Target, dynein light chain roadblock-type 2 from Lepeophtheirus salmonis: MLVEEMEEKFKRIVSHTRNEDVLGGLIIDEEGSVIKSTLDNKLTETYADFIAELVSNARKLFRNLDDDVTFFRYTTKKFNVMIALDKSFLFVVLTSSYLASNVN

Starting design, a 69-residue minibinder: MDPLSIYIDLRSGRTLRFRVDEEGLRAESSKNDLSPEEIAEAVRELFENVFGYDVRFDPARDLYRLTRR

Backbone model:
């Protein structure tokens, strides 16, 4: 997948939310390796590792049920995290929970 | 305990939602097609193994109680 195709998929996810609420984005592979990030280095490493583990556990669970995860969203007190899964890549958008709807 | 909400879309078109508040964790699936055992495994894989909670089912309230490890 070309870098330009990855950026197009990232923009599509962001278009489903208000731009002023977006804190940043992250593209990683299934092992947690960072392809592209707009977050600072500490947040990038922390979220890449956490999200890769989260998605890995979810995929393992649902693949045992003959299904698979296509989209994962979690909302904490501070952040709304949207994760689109496409082939072996994870497309992640972080938005602010205080400025956006808490839960969609 | 801090609120947490999780939403999952599956390839089959099924959806799952988990909501955590001060009372505990509630889980819903579209069409109610997951068994209690499958829901319990999802709770364990997500909330114990990744978010680091101790999870116990409370049958009187029909919800899971979460405590921070």

The binder's first strand pairs with the target strand running from Thr70 to Thr75, and the loop that follows meets target Asp67 and Asp68. The binder's first helix lies against the target helix bearing Phe50, Leu54, Asn57, Ala58, Leu61 and Phe62. All structures and binding changes here come from computer prediction, not measurement. Mutations always refer to the binder, and the baseline is the best design so far, initially the starting one.

The first mutant is D9E+E45F. Strand residue Asp9 makes backbone hydrogen bonds to target Thr70 and Phe71, while helix residue Glu45 bonds to target Asn57 and forms a salt bridge with Lys60. Predicted binding is about unchanged. Glu9 keeps the pairing, and Phe45 lies against target Asn57, Lys60 and Leu61, perhaps replacing the salt bridge with nonpolar contact.

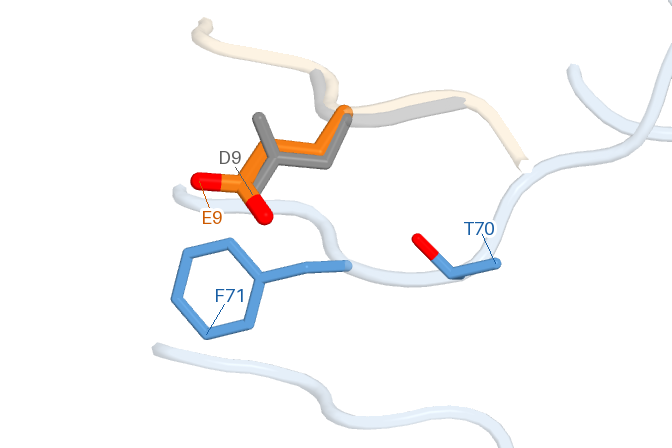
D9E beside target Thr70 and Phe71, with the old side chain gray, the new one orange and target residues blue. Each close-up shows one of several predicted models, with close polar atoms joined by dashes; the text counts only contacts that most of the models share.

D9Y+V50T changes Asp9 again, along with helix residue Val50, which touches target Phe50, Glu53, Leu54 and Asn57. Little change in affinity is expected. Tyr9 preserves the backbone bonds, which need no particular side chain. Thr50, shaped much like valine, stays against target Phe50 and Leu54 and hydrogen-bonds to Asn57.

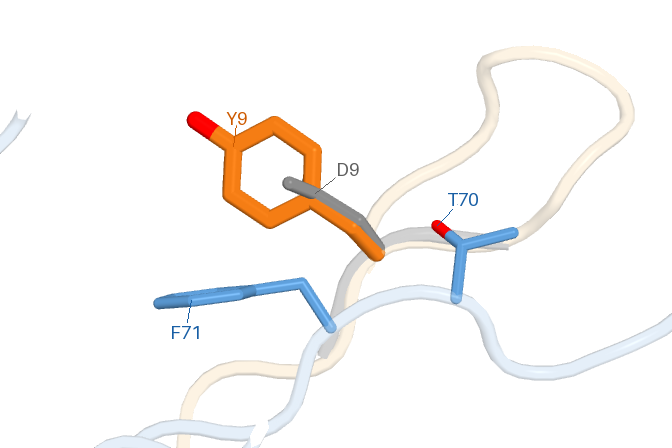
D9Y with target Thr70 and Phe71.

I6R+L10Q alters the binder strand, where Ile6 rests on target Phe72 and Leu10 meets Phe62, Asp67 and Val69. The predicted effect is strongly negative, and the binder can no longer be placed reliably. Polar groups probably suit this largely hydrophobic surface poorly, though either mutation could be responsible.

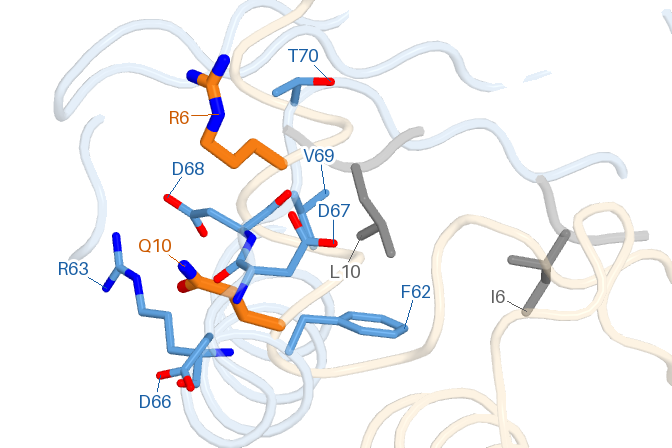
L10Q and I6R laid onto the baseline pose, with target residues including Phe62, Asp67 and Val69.

In Y7H+R17K, the outgoing Tyr7 touches target Phe71 and pairs with Arg73. Arg17, on the second strand, sits near the like charge of target Arg73 and bonds to the Asn104 backbone. Predicted binding stays about level. His7 retains the pairing and Lys17 makes no lasting contact, so the lost interactions seem dispensable.

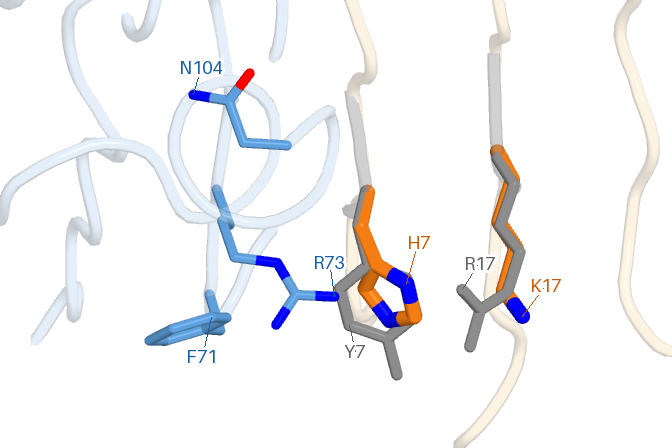
Y7H and R17K with target Phe71, Arg73 and Asn104.

I8L+V50I swaps Ile8, nestled among target Phe62, Val69 and Phe72, and Val50, against the target helix. The mutant is a comparable predicted binder. Leu8 reaches the same partners, and Ile50 contacts target Phe50, Leu54 and Asn57. Both conservative changes presumably preserve the hydrophobic fit.

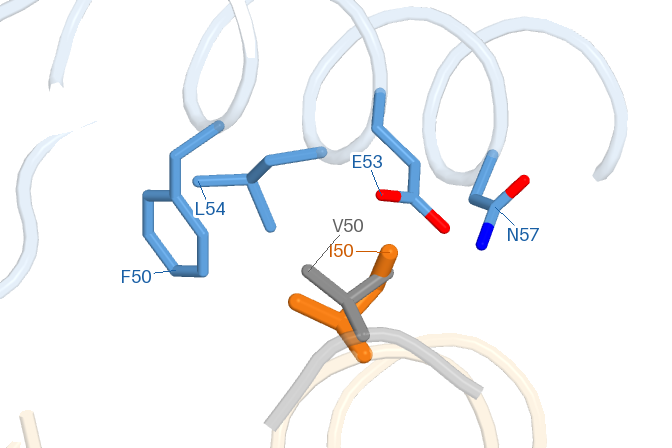
V50I with target Phe50, Glu53, Leu54 and Asn57.

L4F+A42T enlarges Leu4, which only grazes target Tyr74, Thr75 and Thr76, and helix residue Ala42, which hardly reaches target Leu61. No real shift in affinity is predicted. Phe4 now leans on target Tyr74 and Thr76, and Thr42 on Leu61. Losses elsewhere, including binder Val50's contact with target Phe50, may offset this.

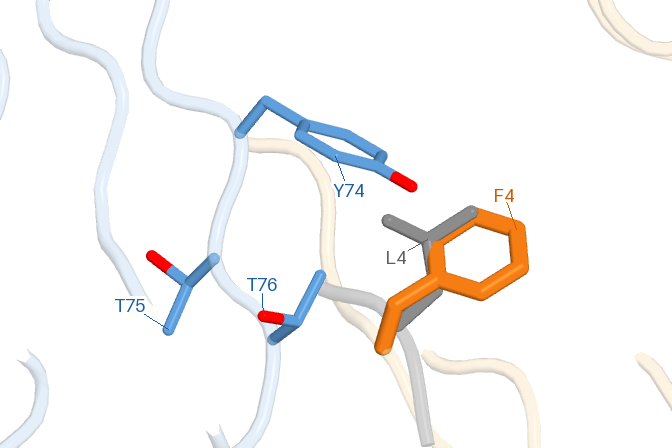
L4F with target Tyr74, Thr75 and Thr76.

I8F+R11H replaces Ile8 in its hydrophobic patch and loop residue Arg11, whose backbone bonds to target Asp67 and Asp68. The predicted effect is roughly neutral. His11 keeps those bonds. Phe8 extends to target Ala58, but binder Ile6, Tyr7 and Asp9 lose some packing, so the ring may fit at its neighbors' expense.

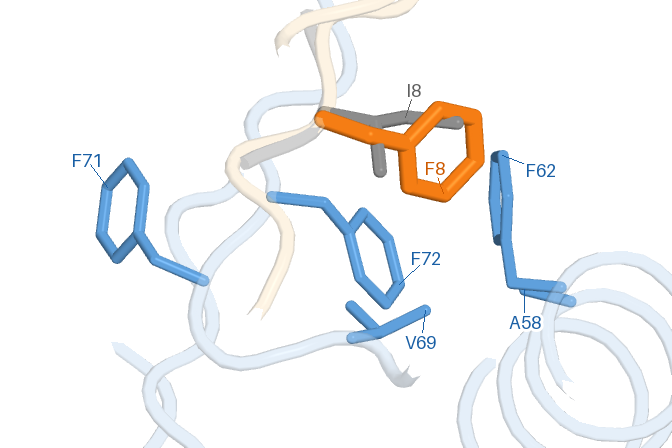
I8F with target Ala58, Phe62, Val69, Phe71 and Phe72.

I8L+L46R combines the earlier swap at Ile8 with a change to helix residue Leu46, which contacts target Ala58. This is expected to reduce affinity sharply, and no dependable bound arrangement emerges. Since Leu8 is tolerated in I8L+V50I, Arg46 is the likelier cause, bringing a long, charged side chain to a small nonpolar spot.

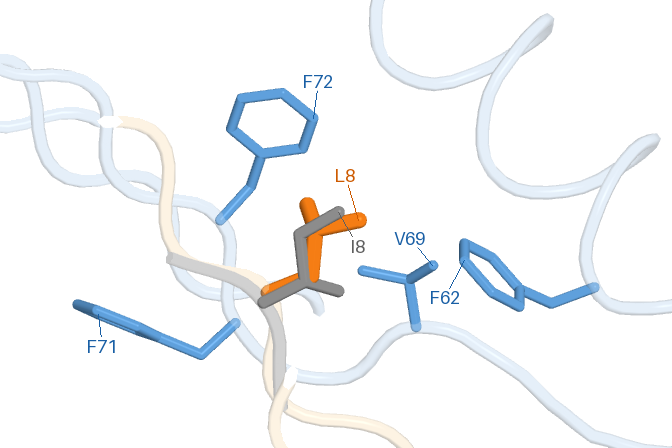
I8L with target Phe62, Val69, Phe71 and Phe72.

S5Q+L16M involves Ser5, which pairs with target Thr75 and touches Val103, and second-strand Leu16, which touches target Phe62. Predicted binding hardly moves. Gln5 keeps the backbone pairing without the Val103 contact, and Met16 covers target Phe62 much as leucine does.

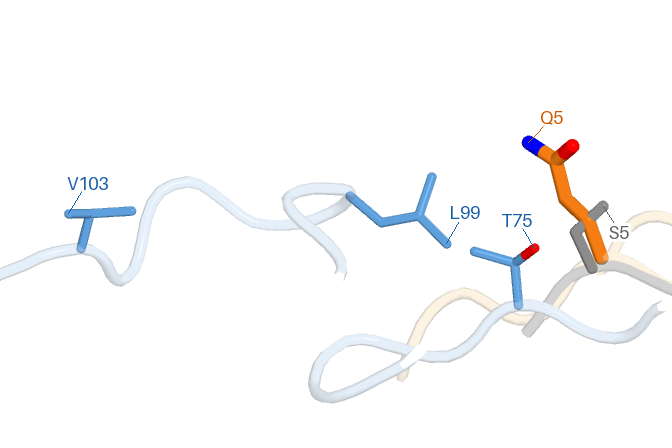
S5Q with target Thr75, Leu99 and Val103.

S5A+A42V returns to Ser5, opposite target Thr75, and Ala42, just within reach of target Leu61. The mutant is a better predicted binder and becomes the baseline. Val42 meets both Leu61 and Phe62 of the target, plausibly filling a hydrophobic gap. Ala5 keeps its pairing, while binder Leu4 gains a backbone bond to target Thr75 and contact with Thr76 and Lys77. Neither mutation is tested alone, so they share the credit.

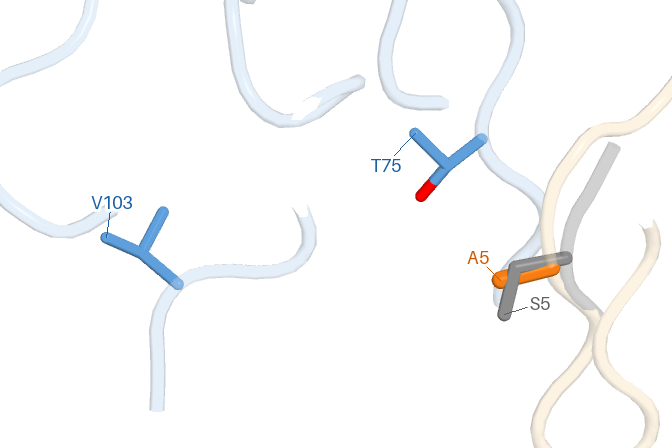
S5A with target Thr75 and Val103.

L4F+L10Q changes Leu4, now against target Thr76 and Lys77, and Leu10, against target Phe62, Asp67 and Val69. A far weaker binder is expected, with no trustworthy placement on the target. Phe4 is tolerated on the earlier baseline, whereas Gln10 also appears in the steep drop of I6R+L10Q. This suggests that position 10 needs its hydrophobic side chain.

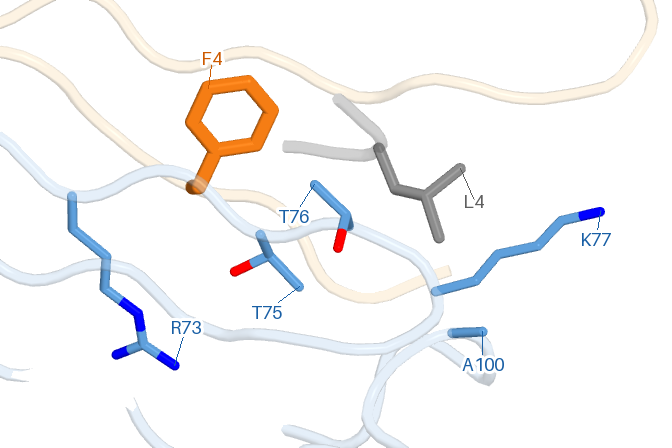
L4F laid onto the baseline pose, with target residues including Thr75, Thr76 and Lys77.

L4S+Y7W shrinks Leu4, beside target Thr76 and Lys77, and enlarges Tyr7, which lies along target Arg73. Predicted affinity is much the same. Ser4 adds a hydrogen bond to the target Thr75 backbone, and Trp7 keeps only the pairing with Arg73. Backbone bonding appears to matter more than side-chain size here.

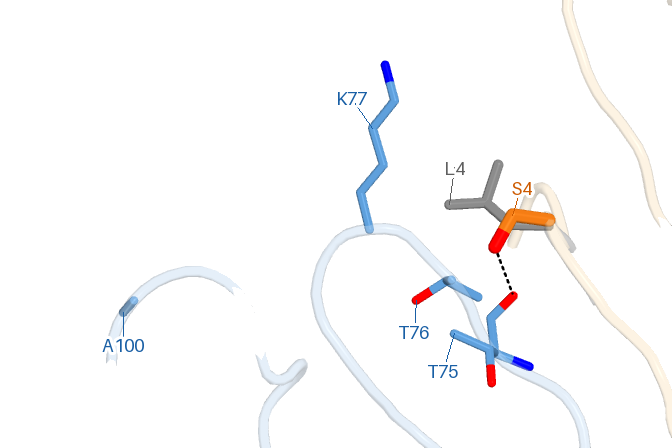
L4S with target Thr75, Thr76, Lys77 and Ala100.

D9E+E45R lengthens Asp9, paired with target Thr70 and Phe71, and reverses the charge of Glu45, which in this baseline touches only target Leu61. Predicted binding is again essentially unchanged. Glu9 behaves like aspartate, and Arg45 lies against target Asn57 and Leu61, suggesting that charge matters little at position 45.

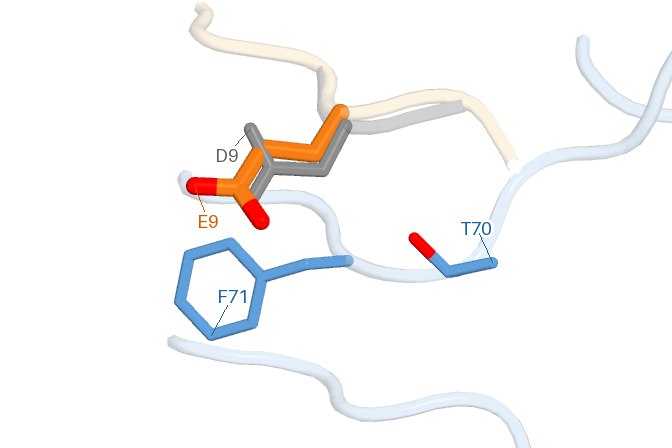
D9E with target Thr70 and Phe71.

Y7E+F51L replaces Tyr7, along target Arg73, and helix residue Phe51, which touches target Phe50, Leu54 and Tyr74. The pair is expected to enhance affinity, and both mutations join the baseline. Glu7 keeps the backbone pairing, Leu51 retains target Phe50 and Tyr74, and binder Ile6 now reaches Tyr74 too. An acid may complement target Arg73, although no salt bridge appears, or the smaller leucine may ease packing. The contacts do not settle which.

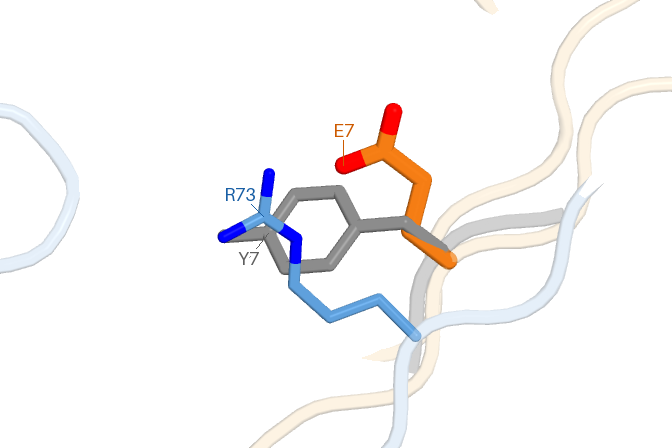
Y7E with target Arg73.

L4D+D9E puts aspartate in place of Leu4, next to target Thr76 and Lys77, and glutamate in place of Asp9, opposite target Thr70 and Phe71. The predicted effect is negligible. Asp4 forms a salt bridge with target Lys77, perhaps only repaying the lost leucine packing, and Glu9 keeps the usual contacts.

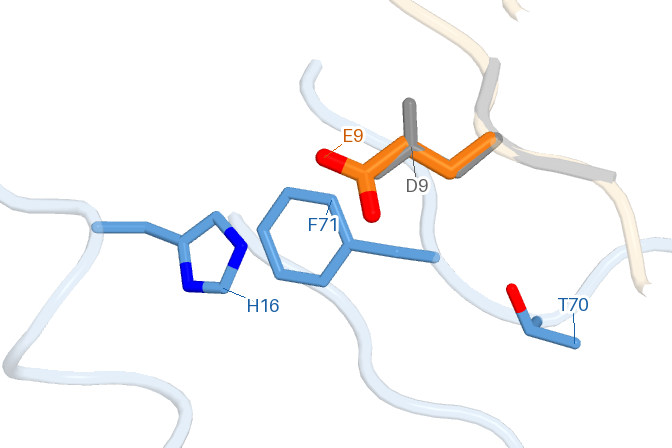
D9E with target His16, Thr70 and Phe71.

D9E+R69Q couples the same change at strand-paired Asp9 with one at the binder's C-terminal Arg69, which has no persistent target contact. Predicted binding is reduced. Glu9 holds its contacts and Gln69 makes none, but binder Met1 and Leu4 lose their bonds to target Tyr74 and Thr75. Earlier tolerance of D9E casts suspicion on R69Q, though the contacts do not explain how it would act.

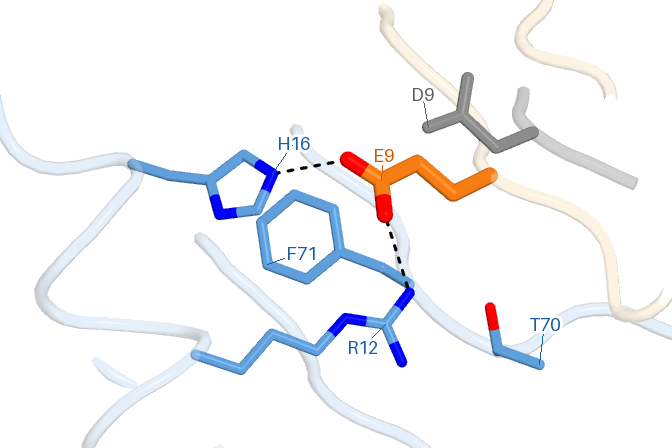
D9E with target Arg12, His16, Thr70 and Phe71.

L10H+V42Y changes Leu10 and Val42, which both touch target Phe62, with Leu10 also meeting Asp67 and Val69, and Val42 meeting Leu61. This mutant is a poorer predicted binder. Both new rings keep the old partners and His10 adds target Asp68, yet the binder's N-terminal bonds to target Tyr74 and Thr75 disappear. Histidine's polarity, echoing Gln10, or tyrosine's bulk could be responsible.

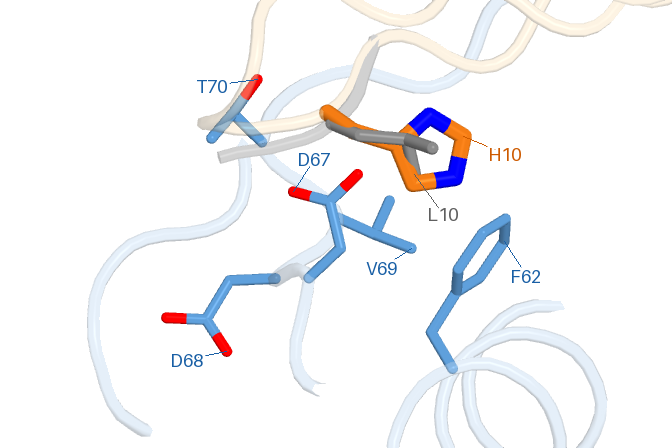
L10H with target Phe62, Asp67, Asp68, Val69 and Thr70.

L4D+E45T revisits Leu4, beside target Thr76 and Lys77, and Glu45, against target Leu61. Predicted binding is improved, and this mutant becomes the baseline. Asp4 forms the salt bridge to target Lys77 while still touching Thr76. Thr45 contacts target Asn57 and Leu61, and binder Val50 picks up target Glu53. Because L4D+D9E is neutral, the gain may depend on the compact Thr45, alone or together with Asp4.

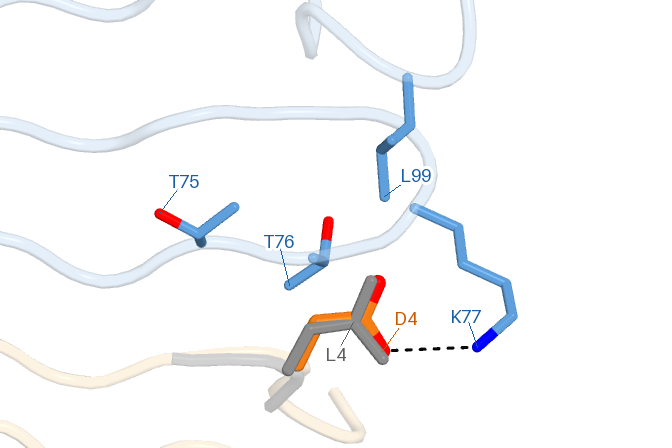
L4D with target Thr75, Thr76, Lys77 and Leu99.

T45L+V50H alters the binder helix, where Thr45 touches target Asn57 and Leu61, and Val50 touches target Glu53, Leu54 and Asn57. The predicted effect is negative. Leu45 keeps its partners, while His50 trades target Asn57 for Phe50. Binder Glu41 and Leu46 lose contact with target Leu61 and Ala58, respectively. Histidine may crowd a site that accepts valine, threonine and isoleucine, though giving up Thr45 could also contribute.

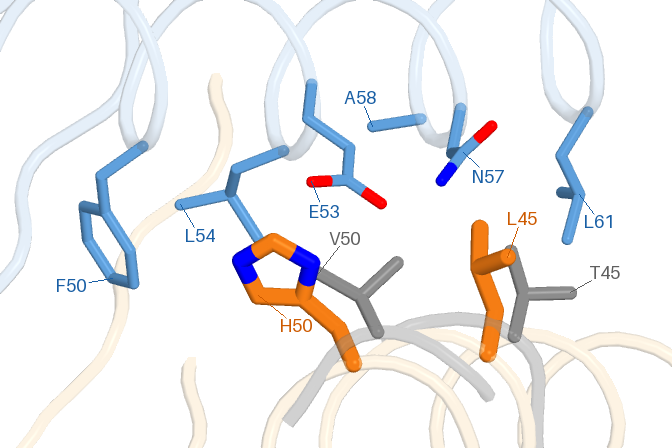
V50H and T45L with target Phe50, Glu53, Leu54, Asn57, Ala58 and Leu61.

The best design overall carries L4D+S5A+Y7E+A42V+E45T+F51L. It is expected to be a much stronger binder than the starting design, and its interface is modelled with confidence.

Final design: MDPDAIEIDLRSGRTLRFRVDEEGLRAESSKNDLSPEEIAEVVRTLFENVLGYDVRFDPARDLYRLTRR

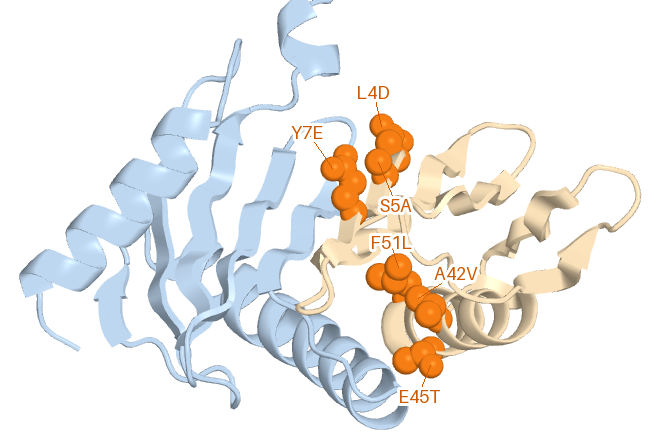
The final complex, with the target pale blue, the binder pale orange and side chains that differ from the start as orange spheres.

For this target, the predictions favor a strand paired along target Thr70 to Thr75, followed by a loop that bonds to Asp67 and Asp68. Binder positions 4, 5, 7, 9 and 11 work largely through their backbones and accept varied side chains. The best design has acids at 4 and 7, facing target Lys77 and Arg73, and alanine at 5, though none is shown to help on its own. Binder positions 6, 8 and 10 are best kept hydrophobic, covering target Phe62, Val69, Phe72 and Tyr74. Position 8 accepts isoleucine, leucine or phenylalanine, while every replacement tried for Leu10 accompanies weaker predicted binding.

On the binder helix, the predictions favor modest, uncharged side chains: Val42 against target Leu61 and Phe62, Thr45 against Asn57 and Leu61, Leu46 against Ala58, a β-branched residue at 50 against Leu54, and Leu51 against Phe50 and Tyr74. They argue most strongly against glutamine at binder position 10 and arginine at 46. On evidence that is harder to separate, they also disfavor arginine at 6, histidine at 10 or 50, tyrosine at 42 and glutamine at 69.